# An antibody interface on an OriC-binding nucleoid-associated protein

The surface this antibody Fv covers is mostly helical, with acidic and basic side chains set among aromatic and aliphatic ones. It belongs to the OriC-binding nucleoid-associated protein of Erwiniaceae, and also takes in some loop residues and the C-terminus.

Target: MTVHDYLLKFRKVSSLDSLERLFDHLNYSLTDEQDIINMYRAADHRRAELVSGGRLFDLGQVPKSVWHYVV

Starting design: VH: EVQLVESGGGLVQPGGSLRLSCSASGFSFSYSNMHWVRQVPGKGLVWISFTMHNGSYIAYADSVRGRFIISRDNAKNTLYLEMNNLRGEDTAVYYCARDFRGRFDWGQGTLVTVSS VL: DIQLTQSPDSLAVSLGERATINCKSSQSLDDIYLGRSKLNWYQQRPGQPPRLLIHWASIRASGVPDRFSGSGFGTDFTLTITSLQAEDVAIYYCQQSTFSRSTFGQGTKLEIK

This is the structural model for those sequences.
């Protein structure tokens, strides 16, 4: 699956708590290196969206200042 | 608070074997990817091994592949490094590290000395 | 494999002055999906394990003083320490991480002049 495919999965949840639960589930179940890398990227992107009040950004377009709020 | 405590270091002869342990607490070990990193006294940090949280993916530096075996016991919150056919160049402080989104949390290290 | 080269290997700086440490990567560390560079900086004081200072090239870790800052993108990165204090005597390492692998620079030793 692509980064965008995983991002669409993560966009189905609306809180950091529900995001981390879905992330933990995927992280436990995935075995393909490229799928894991793509999932990790999508999760970080979604974390940035959620700390921005749920605002959606295209991949690569999260403002630099937002990343200061992502743990 | 993340805590990592390495143990099992010591003096061993060339060609010998040693097993390191890393006891973890303060985080969900069973959901965490883990690394071993070593540092020759007075020298820099050198990454040597990685295991995924479920053990499904494992990686080694070329310098240790075939001689070192990383493993984990998630029920015991413990990471292991089995070191075989040890050489003088394996003398180092060995650190256990938790991988948090590419960021490492480190233990205090355990010294392995390979000397005749 | 990605190689990281730090410069200088060592430097001596007077208390209260600025120290600058460079890290050069053999390949770009930019992640186009995140718009971030995956480069970390660590401090290692004598007899201690490394401590994270900076991640994603420019984000200070929790508890790291404002006098530490990181910058750069692509292959060229800089750690800057302003208002140098005695407690900043350490070896500094840059690090890159991909999913499973990591590489460290050779280290830069910082001393008080």
């Amino acid at each position: 699956m692509t980064v965008h495919d995983y991002l669409l999965k993560f966009r189905k949840v609306s809180s950091l708590d529900s995001l981390e639960r879905l992330f933990d589930h995927l992280n436990y179940s995935l075995t393909d290196e490229q799928d894991i890398i793509n999932m990790y990227r999508a999760a970080d992107h979604r974390r940035a969206e959620l700390v921005s009040g749920g605002r959606l950004f295209d991949l690569g377009q999260v403002p630099k200042s937002v990343w200061h709020y992502v743990v | 608070e993340v805590q990592l405590v390495e143990s099992g270091g010591g003096l061993v002869q060339p060609g010998g074997s040693l097993r390191l342990s890393c006891s973890a607490s303060g985080f969900s070990f069973s959901y965490s990817n883990m690394h071993w990193v070593r540092q020759v006294p007075g020298k820099g940090l050198v990454w040597i091994s990685f295991t995924m949280h479920n053990g499904s993916y494992i990686a080694y530096a070329d310098s240790v592949r075939g001689r070192f075996i990383i493993s984990r016991d998630n029920a015991k919150n413990t990471l292991y490094l089995e070191m075989n056919n040890l050489r003088g160049e394996d003398t180092a402080v060995y650190y256990c590290a938790r991988d948090f989104r590419g960021r490492f949390d480190w233990g205090q290290g355990t010294l392995v000395t390979v000397s005749s | 494999d990605i190689q990281l080269t730090q410069s200088p290997d060592s430097l001596a700086v007077s208390l209260g002055e600025r120290a600058t440490i460079n890290c050069k990567s053999s390949q770009s560390l930019d992640d186009i999906y995140l718009g971030r560079s995956k480069l970390n900086w660590y401090q290692q004081r004598p007899g201690q394990p490394p401590r994270l200072l900076i991640h994603w090239a420019s984000i200070r870790a929790s508890g790291v003083p404002d006098r530490f800052s990181g910058s750069g993108f692509g292959t060229d990165f800089t750690l800057t320490i302003t208002s140098l204090q005695a407690e900043d005597v350490a070896i500094y390492y840059c690090q890159q991480s991909t999913f499973s692998r990591s590489t460290f620079g050779q280290g830069t030793k910082l001393e008080i002049k």

All structures and outcomes here are computed, not measured. The prefixes H: and L: mark the binder's heavy and light chains, and unprefixed residues belong to the target. Numbering runs sequentially along each chain. Each mutant is made from, and compared with, the baseline, the best design so far.

## Around E33 and K64

H:Y57 in CDR-H2 lies against E33 and hydrogen-bonds to it, while L:S58 in CDR-L2 only grazes K64 and H68. Does binding survive H:Y57I with L:S58D?

Yes, and it is predicted to improve, so both changes enter the baseline. The isoleucine still touches E33, without the hydrogen bond, and H:N54 loses its bond to the Y28 backbone. The aspartate forms a salt bridge with K64, a plausible source of the gain, although neither change is tested alone.

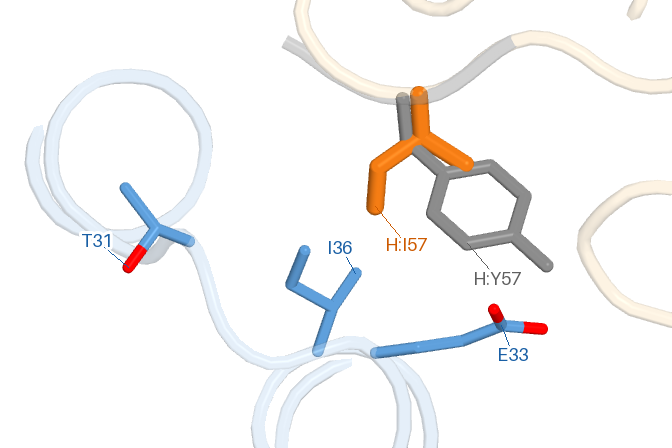
H:Y57I beside T31, E33 and I36, with the old side chain gray, the new one orange and target residues blue. Here and below, any dashes link polar atoms that lie close in one sampled model; the discussion ignores those that don't recur across predictions.

L:F99 in CDR-L3 rests on E33, I36, I37 and Y40. Would you expect L:F99L to destabilise the complex?

No, the complex is predicted to be stabilised, and the change is kept. Leucine touches the same residues, so the contacts alone do not explain the gain. A smaller, more flexible hydrophobic group may fit this largely nonpolar patch better.

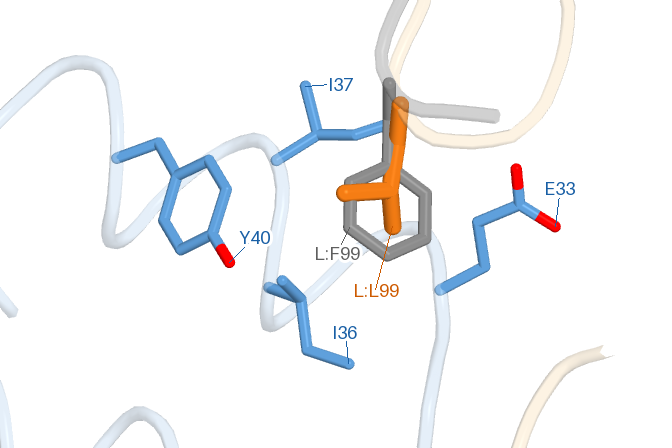
L:F99L with E33, I36, I37 and Y40.

## The E20–R47 site and the target's loops

H:R101 in CDR-H3 forms a salt bridge with E20, hydrogen-bonds to the V71 backbone and lies against R47 despite their like charges. Would H:R101W bind any differently from the baseline?

Yes, more weakly in the prediction. Tryptophan meets F23 and R47 but loses the links to E20 and V71, which apparently matter more than relief from the repulsion.

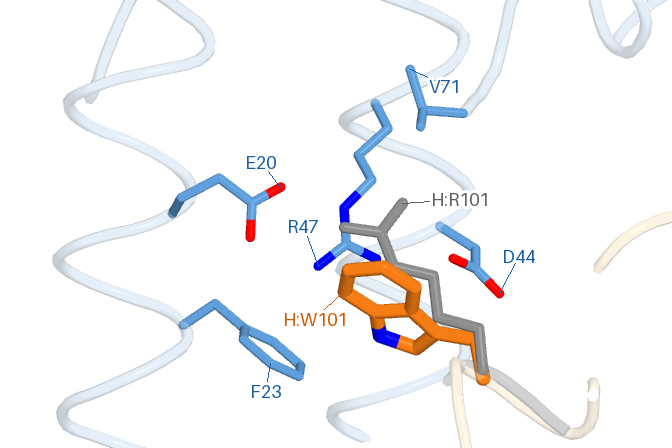
H:R101W with E20, F23, D44, R47 and V71.

H:I57 sits against E33. Is binding better after H:I57R, or not?

Not better; predicted binding is about the same, and isoleucine stays. Arginine touches E33 without forming a salt bridge and hydrogen-bonds to the T31 backbone. Lost hydrogen bonds from H:N33 to Y40 and from L:S100 to E33 may offset that gain.

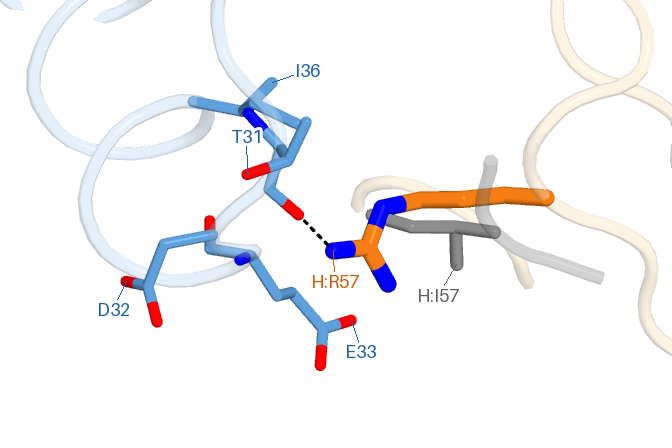
H:I57R with T31, D32, E33 and I36.

Does binding come through intact when H:R101F replaces the arginine that links E20 and V71?

No, it is predicted to weaken. The ring lies against F23 and R47 but can replace neither polar link, the likely cost. H:R103 also loses its bond to the V71 backbone, and L:L34 trades contact with D44 and H45 for R41.

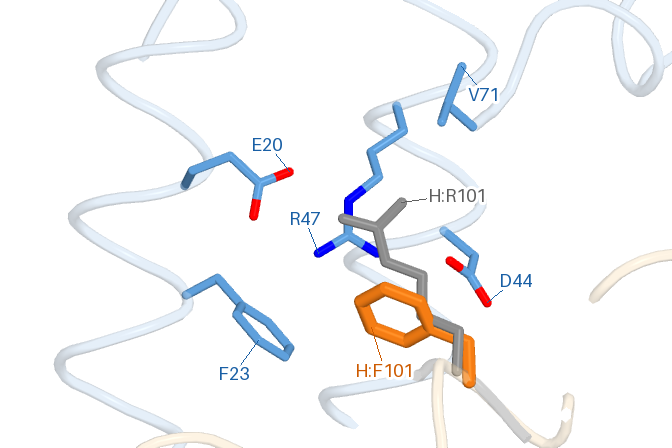
H:R101F with E20, F23, D44, R47 and V71.

L:G35 in CDR-L1 scarcely reaches G60. Would you expect L:G35T to destabilise the complex?

No, computed stability stays about level, and the glycine remains. Threonine settles against G60, and L:R36 gains a salt bridge with D44, but L:W56 loses contact with W67 and V70, and L:I59 with H68. Gains and losses seem to cancel.

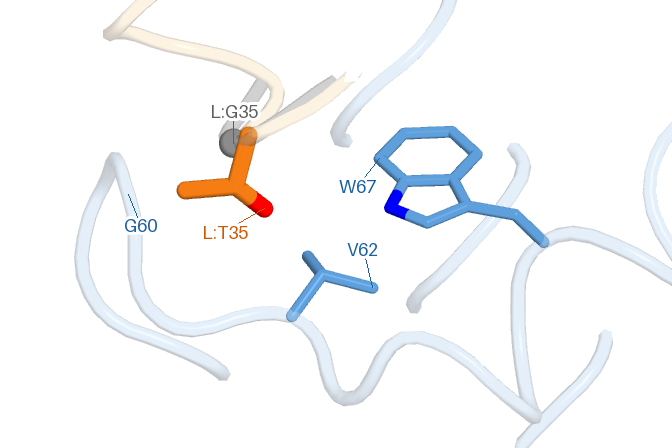
L:G35T with G60, V62 and W67.

H:R101S puts a short polar side chain where arginine reaches E20, R47 and V71. Would this mutant bind any differently from the baseline?

Yes, it is predicted to bind far more weakly. Serine merely brushes D44, and H:R103 loses its bond to V71. Serine probably fares worse than the rings because it gives up the packing as well as the polar links.

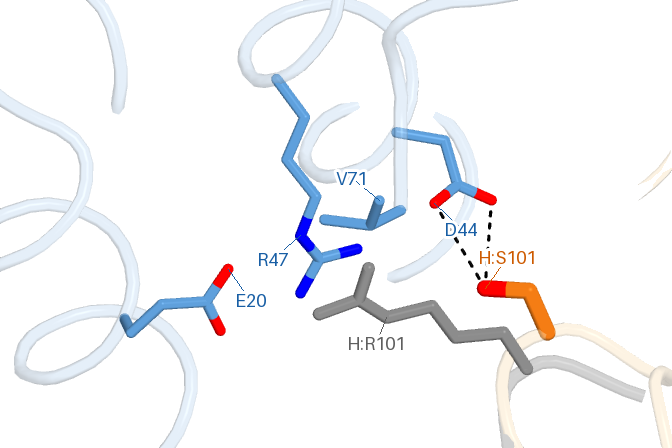
H:R101S with E20, D44, R47 and V71.

L:Y33 in CDR-L1 leans on V3 and R41, and its backbone hydrogen-bonds to that of G60. Is binding better after L:Y33I?

Not better; the prediction is essentially unchanged, so tyrosine stays. Isoleucine keeps R41, exchanges V3 for L59 and preserves the backbone bond, which suggests that the ring is dispensable.

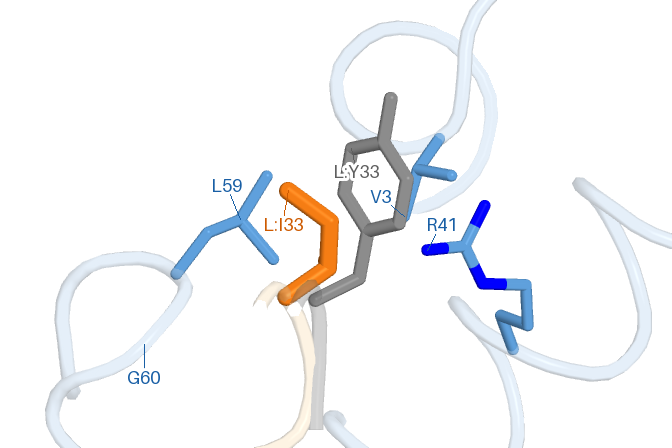
L:Y33I with V3, R41, L59 and G60.

H:R101Y offers a ring with a hydroxyl in place of the arginine paired with E20. Does binding survive intact?

No, modelled binding weakens. Tyrosine contacts F23 and R47 and hydrogen-bonds to the latter, while H:F100 loses contact with V71. The new bond appears not to make up for arginine's links to E20 and V71.

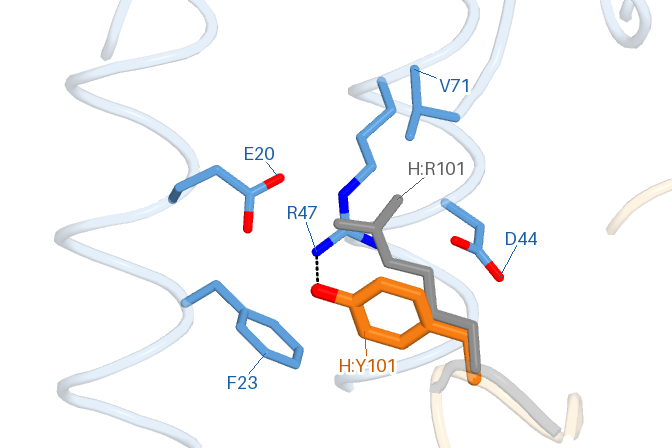
H:R101Y with E20, F23, D44, R47 and V71.

## The charges at K64, E20 and D44

H:I58 in CDR-H2 has no lasting contact with the target, whereas L:D58 pairs with K64. Would you expect H:I58T with L:D58S to destabilise the complex?

Yes, the complex is predicted to be less stable. The restored serine only skims K64 and H68, the threonine makes no steady contact, and H:R103 loses its bond to V71. The missing salt bridge is the simplest explanation, but an indirect effect of H:I58T cannot be excluded.

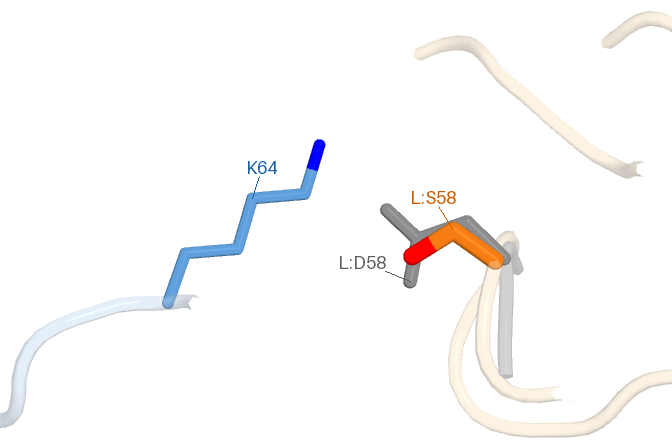
L:D58S beside K64.

H:R101K with L:D58Q changes the salt-bridge partners of both E20 and K64. Would this mutant bind any differently?

Yes, far more weakly, by the computation. Lysine keeps the V71 backbone bond and stays near R47, but pairs with D44 instead of E20. Glutamine finds no stable contact, and H:R103 again lets go of V71. Both lost salt bridges may contribute, in unknown shares.

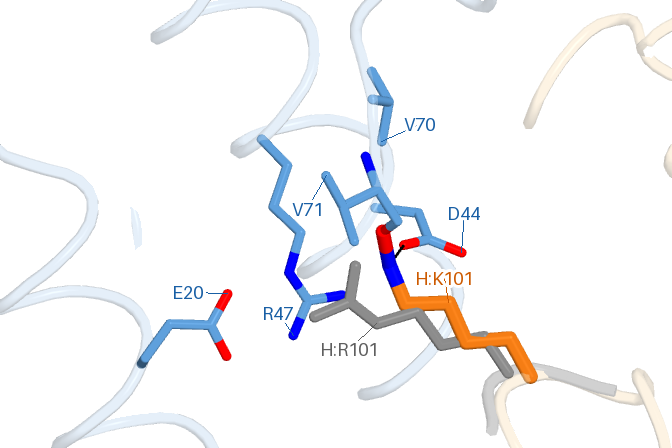
H:R101K with E20, D44, R47, V70 and V71.

H:R101Q substitutes a neutral amide for the arginine touching E20, R47 and V71. Is binding better, or not?

It is not; the prediction is much worse. Glutamine makes only glancing contact with D44, R47 and V71. Like serine, it seems to offer neither arginine's charge and reach nor a ring's partial compensation. The baseline keeps arginine.

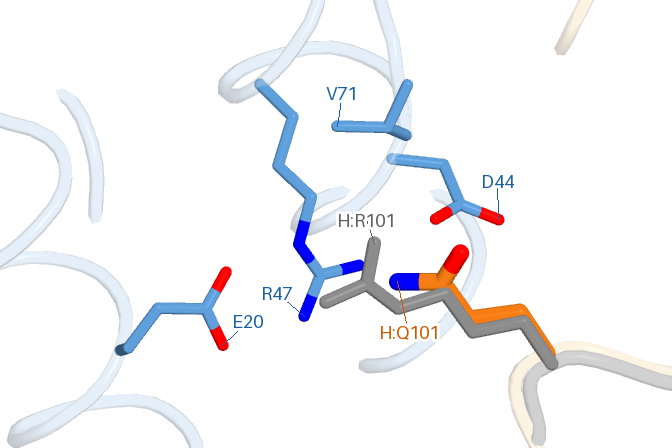
H:R101Q with E20, D44, R47 and V71.

## W67, R41 and their surroundings

L:L34 in CDR-L1 nestles against D44, H45 and W67. Does binding survive L:L34K intact?

No, predicted binding falls sharply. Lysine forms a salt bridge with D44 and keeps W67, but loses H45. Nearby, L:D31 loses its salt bridge with R41, and L:Y33 its backbone bond to G60. A charge here probably costs desolvation and unsettles the loop.

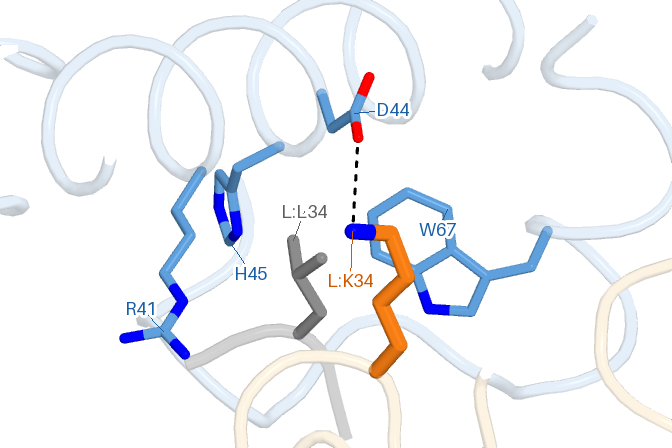
L:L34K with R41, D44, H45 and W67.

L:R36, in the same loop, rests on W67 with its positive charge close to K64. Would you expect L:R36V to destabilise the complex?

No, the modelled complex is more stable, and this mutant becomes the baseline. Valine retains the W67 contact, while L:L34 gains R41 and L:W56 loses V70. The likely benefit is removing the repulsion from K64 while keeping the packing.

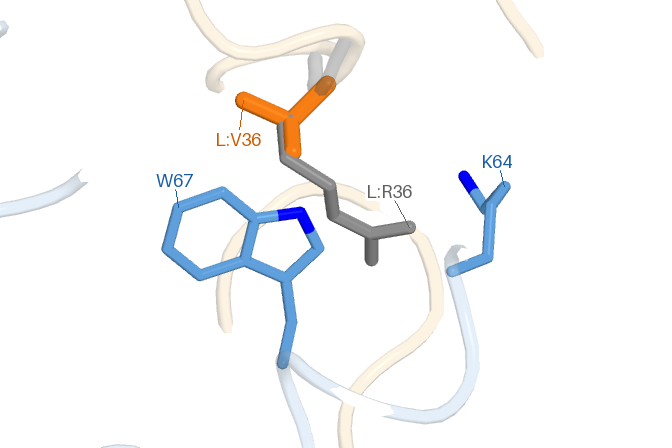
L:R36V with K64 and W67.

L:L99 covers E33, I36, I37 and Y40. Would L:L99K bind any differently from the new baseline?

Yes, it is expected to bind more weakly. Lysine touches E33 and I37 but loses I36 and Y40, and forms no salt bridge with E33. The patch seems to prefer nonpolar coverage.

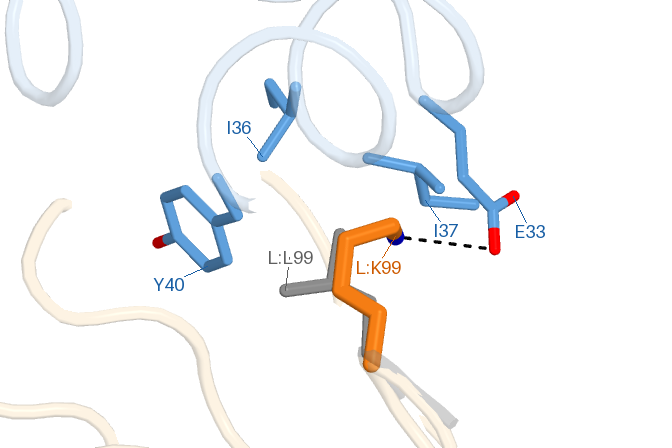
L:L99K with E33, I36, I37 and Y40.

L:D31 in CDR-L1 lies against R41 and forms a salt bridge with it. Is binding better after L:D31H?

No, it is predicted to be far worse. Histidine still touches R41 and hydrogen-bonds to it, but the salt bridge goes, as does the contact between L:L34 and R41. Although L:K38 no longer sits near the like charge of R41, losing the negative partner appears to dominate.

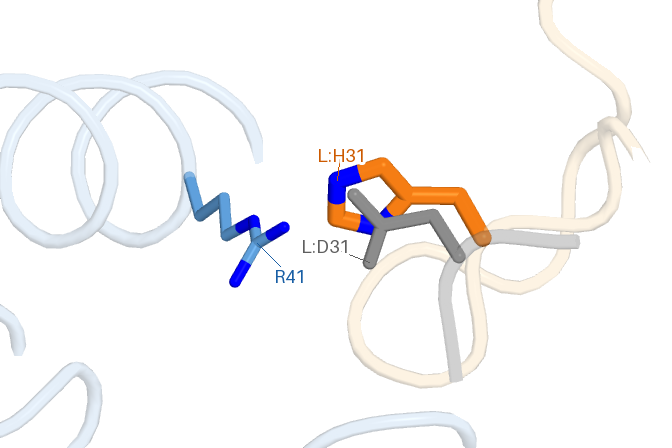
L:D31H beside R41.

H:F100 in CDR-H3 rests on V71, and L:D31 pairs with R41. Does binding survive H:F100Y with L:D31N intact?

No, it weakens in the prediction. Tyrosine adds a hydrogen bond to the V71 backbone, but asparagine hardly reaches R41, and H:R101 switches from E20 to D44 and stops packing against R47. Either disturbed salt bridge could be responsible, and the changes cannot be judged separately.

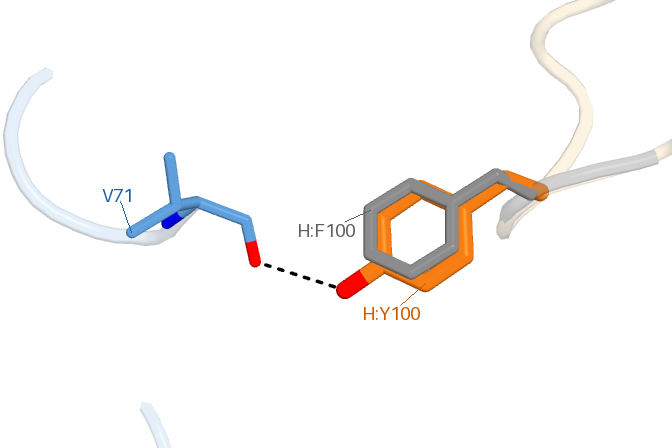
H:F100Y beside V71.

L:Y33 touches V3 and R41 and holds G60 through its backbone. Would you expect the bulkier L:Y33W to destabilise the complex?

No, predicted stability is about the same, and the baseline stands. Tryptophan reproduces tyrosine's contacts. As with isoleucine, keeping the backbone bond and some packing against R41 seems sufficient.

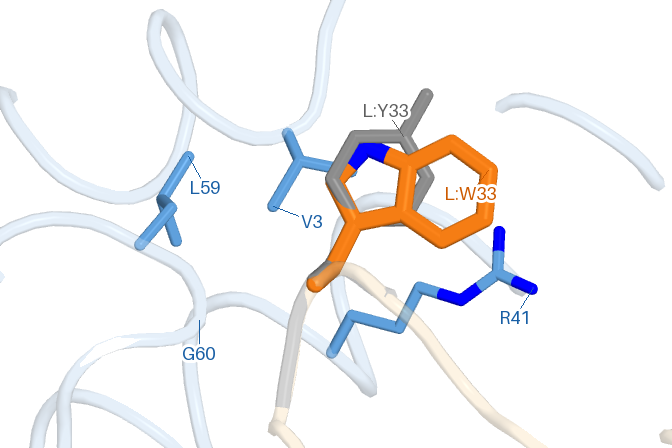
L:Y33W with V3, R41, L59 and G60.

## The whole interface

The best design carries H:Y57I, L:R36V, L:S58D and L:F99L. It is predicted to bind far better than the starting design, and its interface is modelled with confidence.

Final design: VH: EVQLVESGGGLVQPGGSLRLSCSASGFSFSYSNMHWVRQVPGKGLVWISFTMHNGSIIAYADSVRGRFIISRDNAKNTLYLEMNNLRGEDTAVYYCARDFRGRFDWGQGTLVTVSS VL: DIQLTQSPDSLAVSLGERATINCKSSQSLDDIYLGVSKLNWYQQRPGQPPRLLIHWADIRASGVPDRFSGSGFGTDFTLTITSLQAEDVAIYYCQQSTLSRSTFGQGTKLEIK

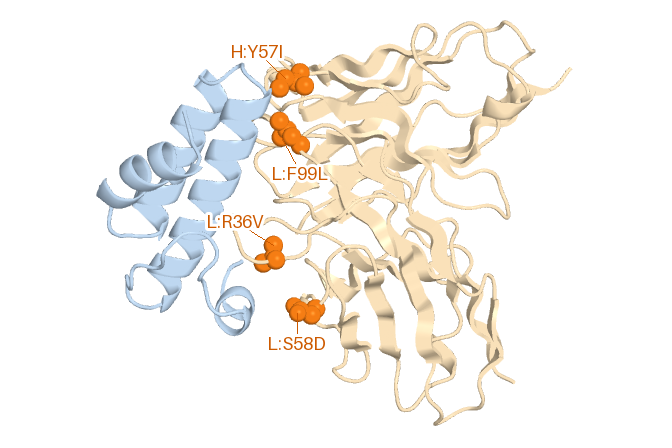
The final complex, with the target pale blue, the binder pale orange and the side chains that differ from the start as orange spheres.

The predictions favor well-placed opposite charges: arginine at H:101, reaching E20 and the V71 backbone, and aspartate at L:31, facing R41. Aspartate at L:58, facing K64, also looks useful, though that evidence comes only from paired changes.

Alongside these, they favor aliphatic side chains: leucine at L:34 against H45 and W67, valine at L:36 on W67, and leucine at L:99 over I36, I37 and Y40. There is more freedom at L:33, which accepts tyrosine, isoleucine or tryptophan, at L:35, which accepts glycine or threonine, and at H:57, which accepts isoleucine or arginine.

They disfavor lysine at L:34 or L:99, arginine at L:36 near K64, and loss of the charge at L:31. At H:101, aromatic rings are costly, and serine or glutamine more so. On this target, a new salt bridge or hydrogen bond is not expected to help if it displaces the contacts already in place.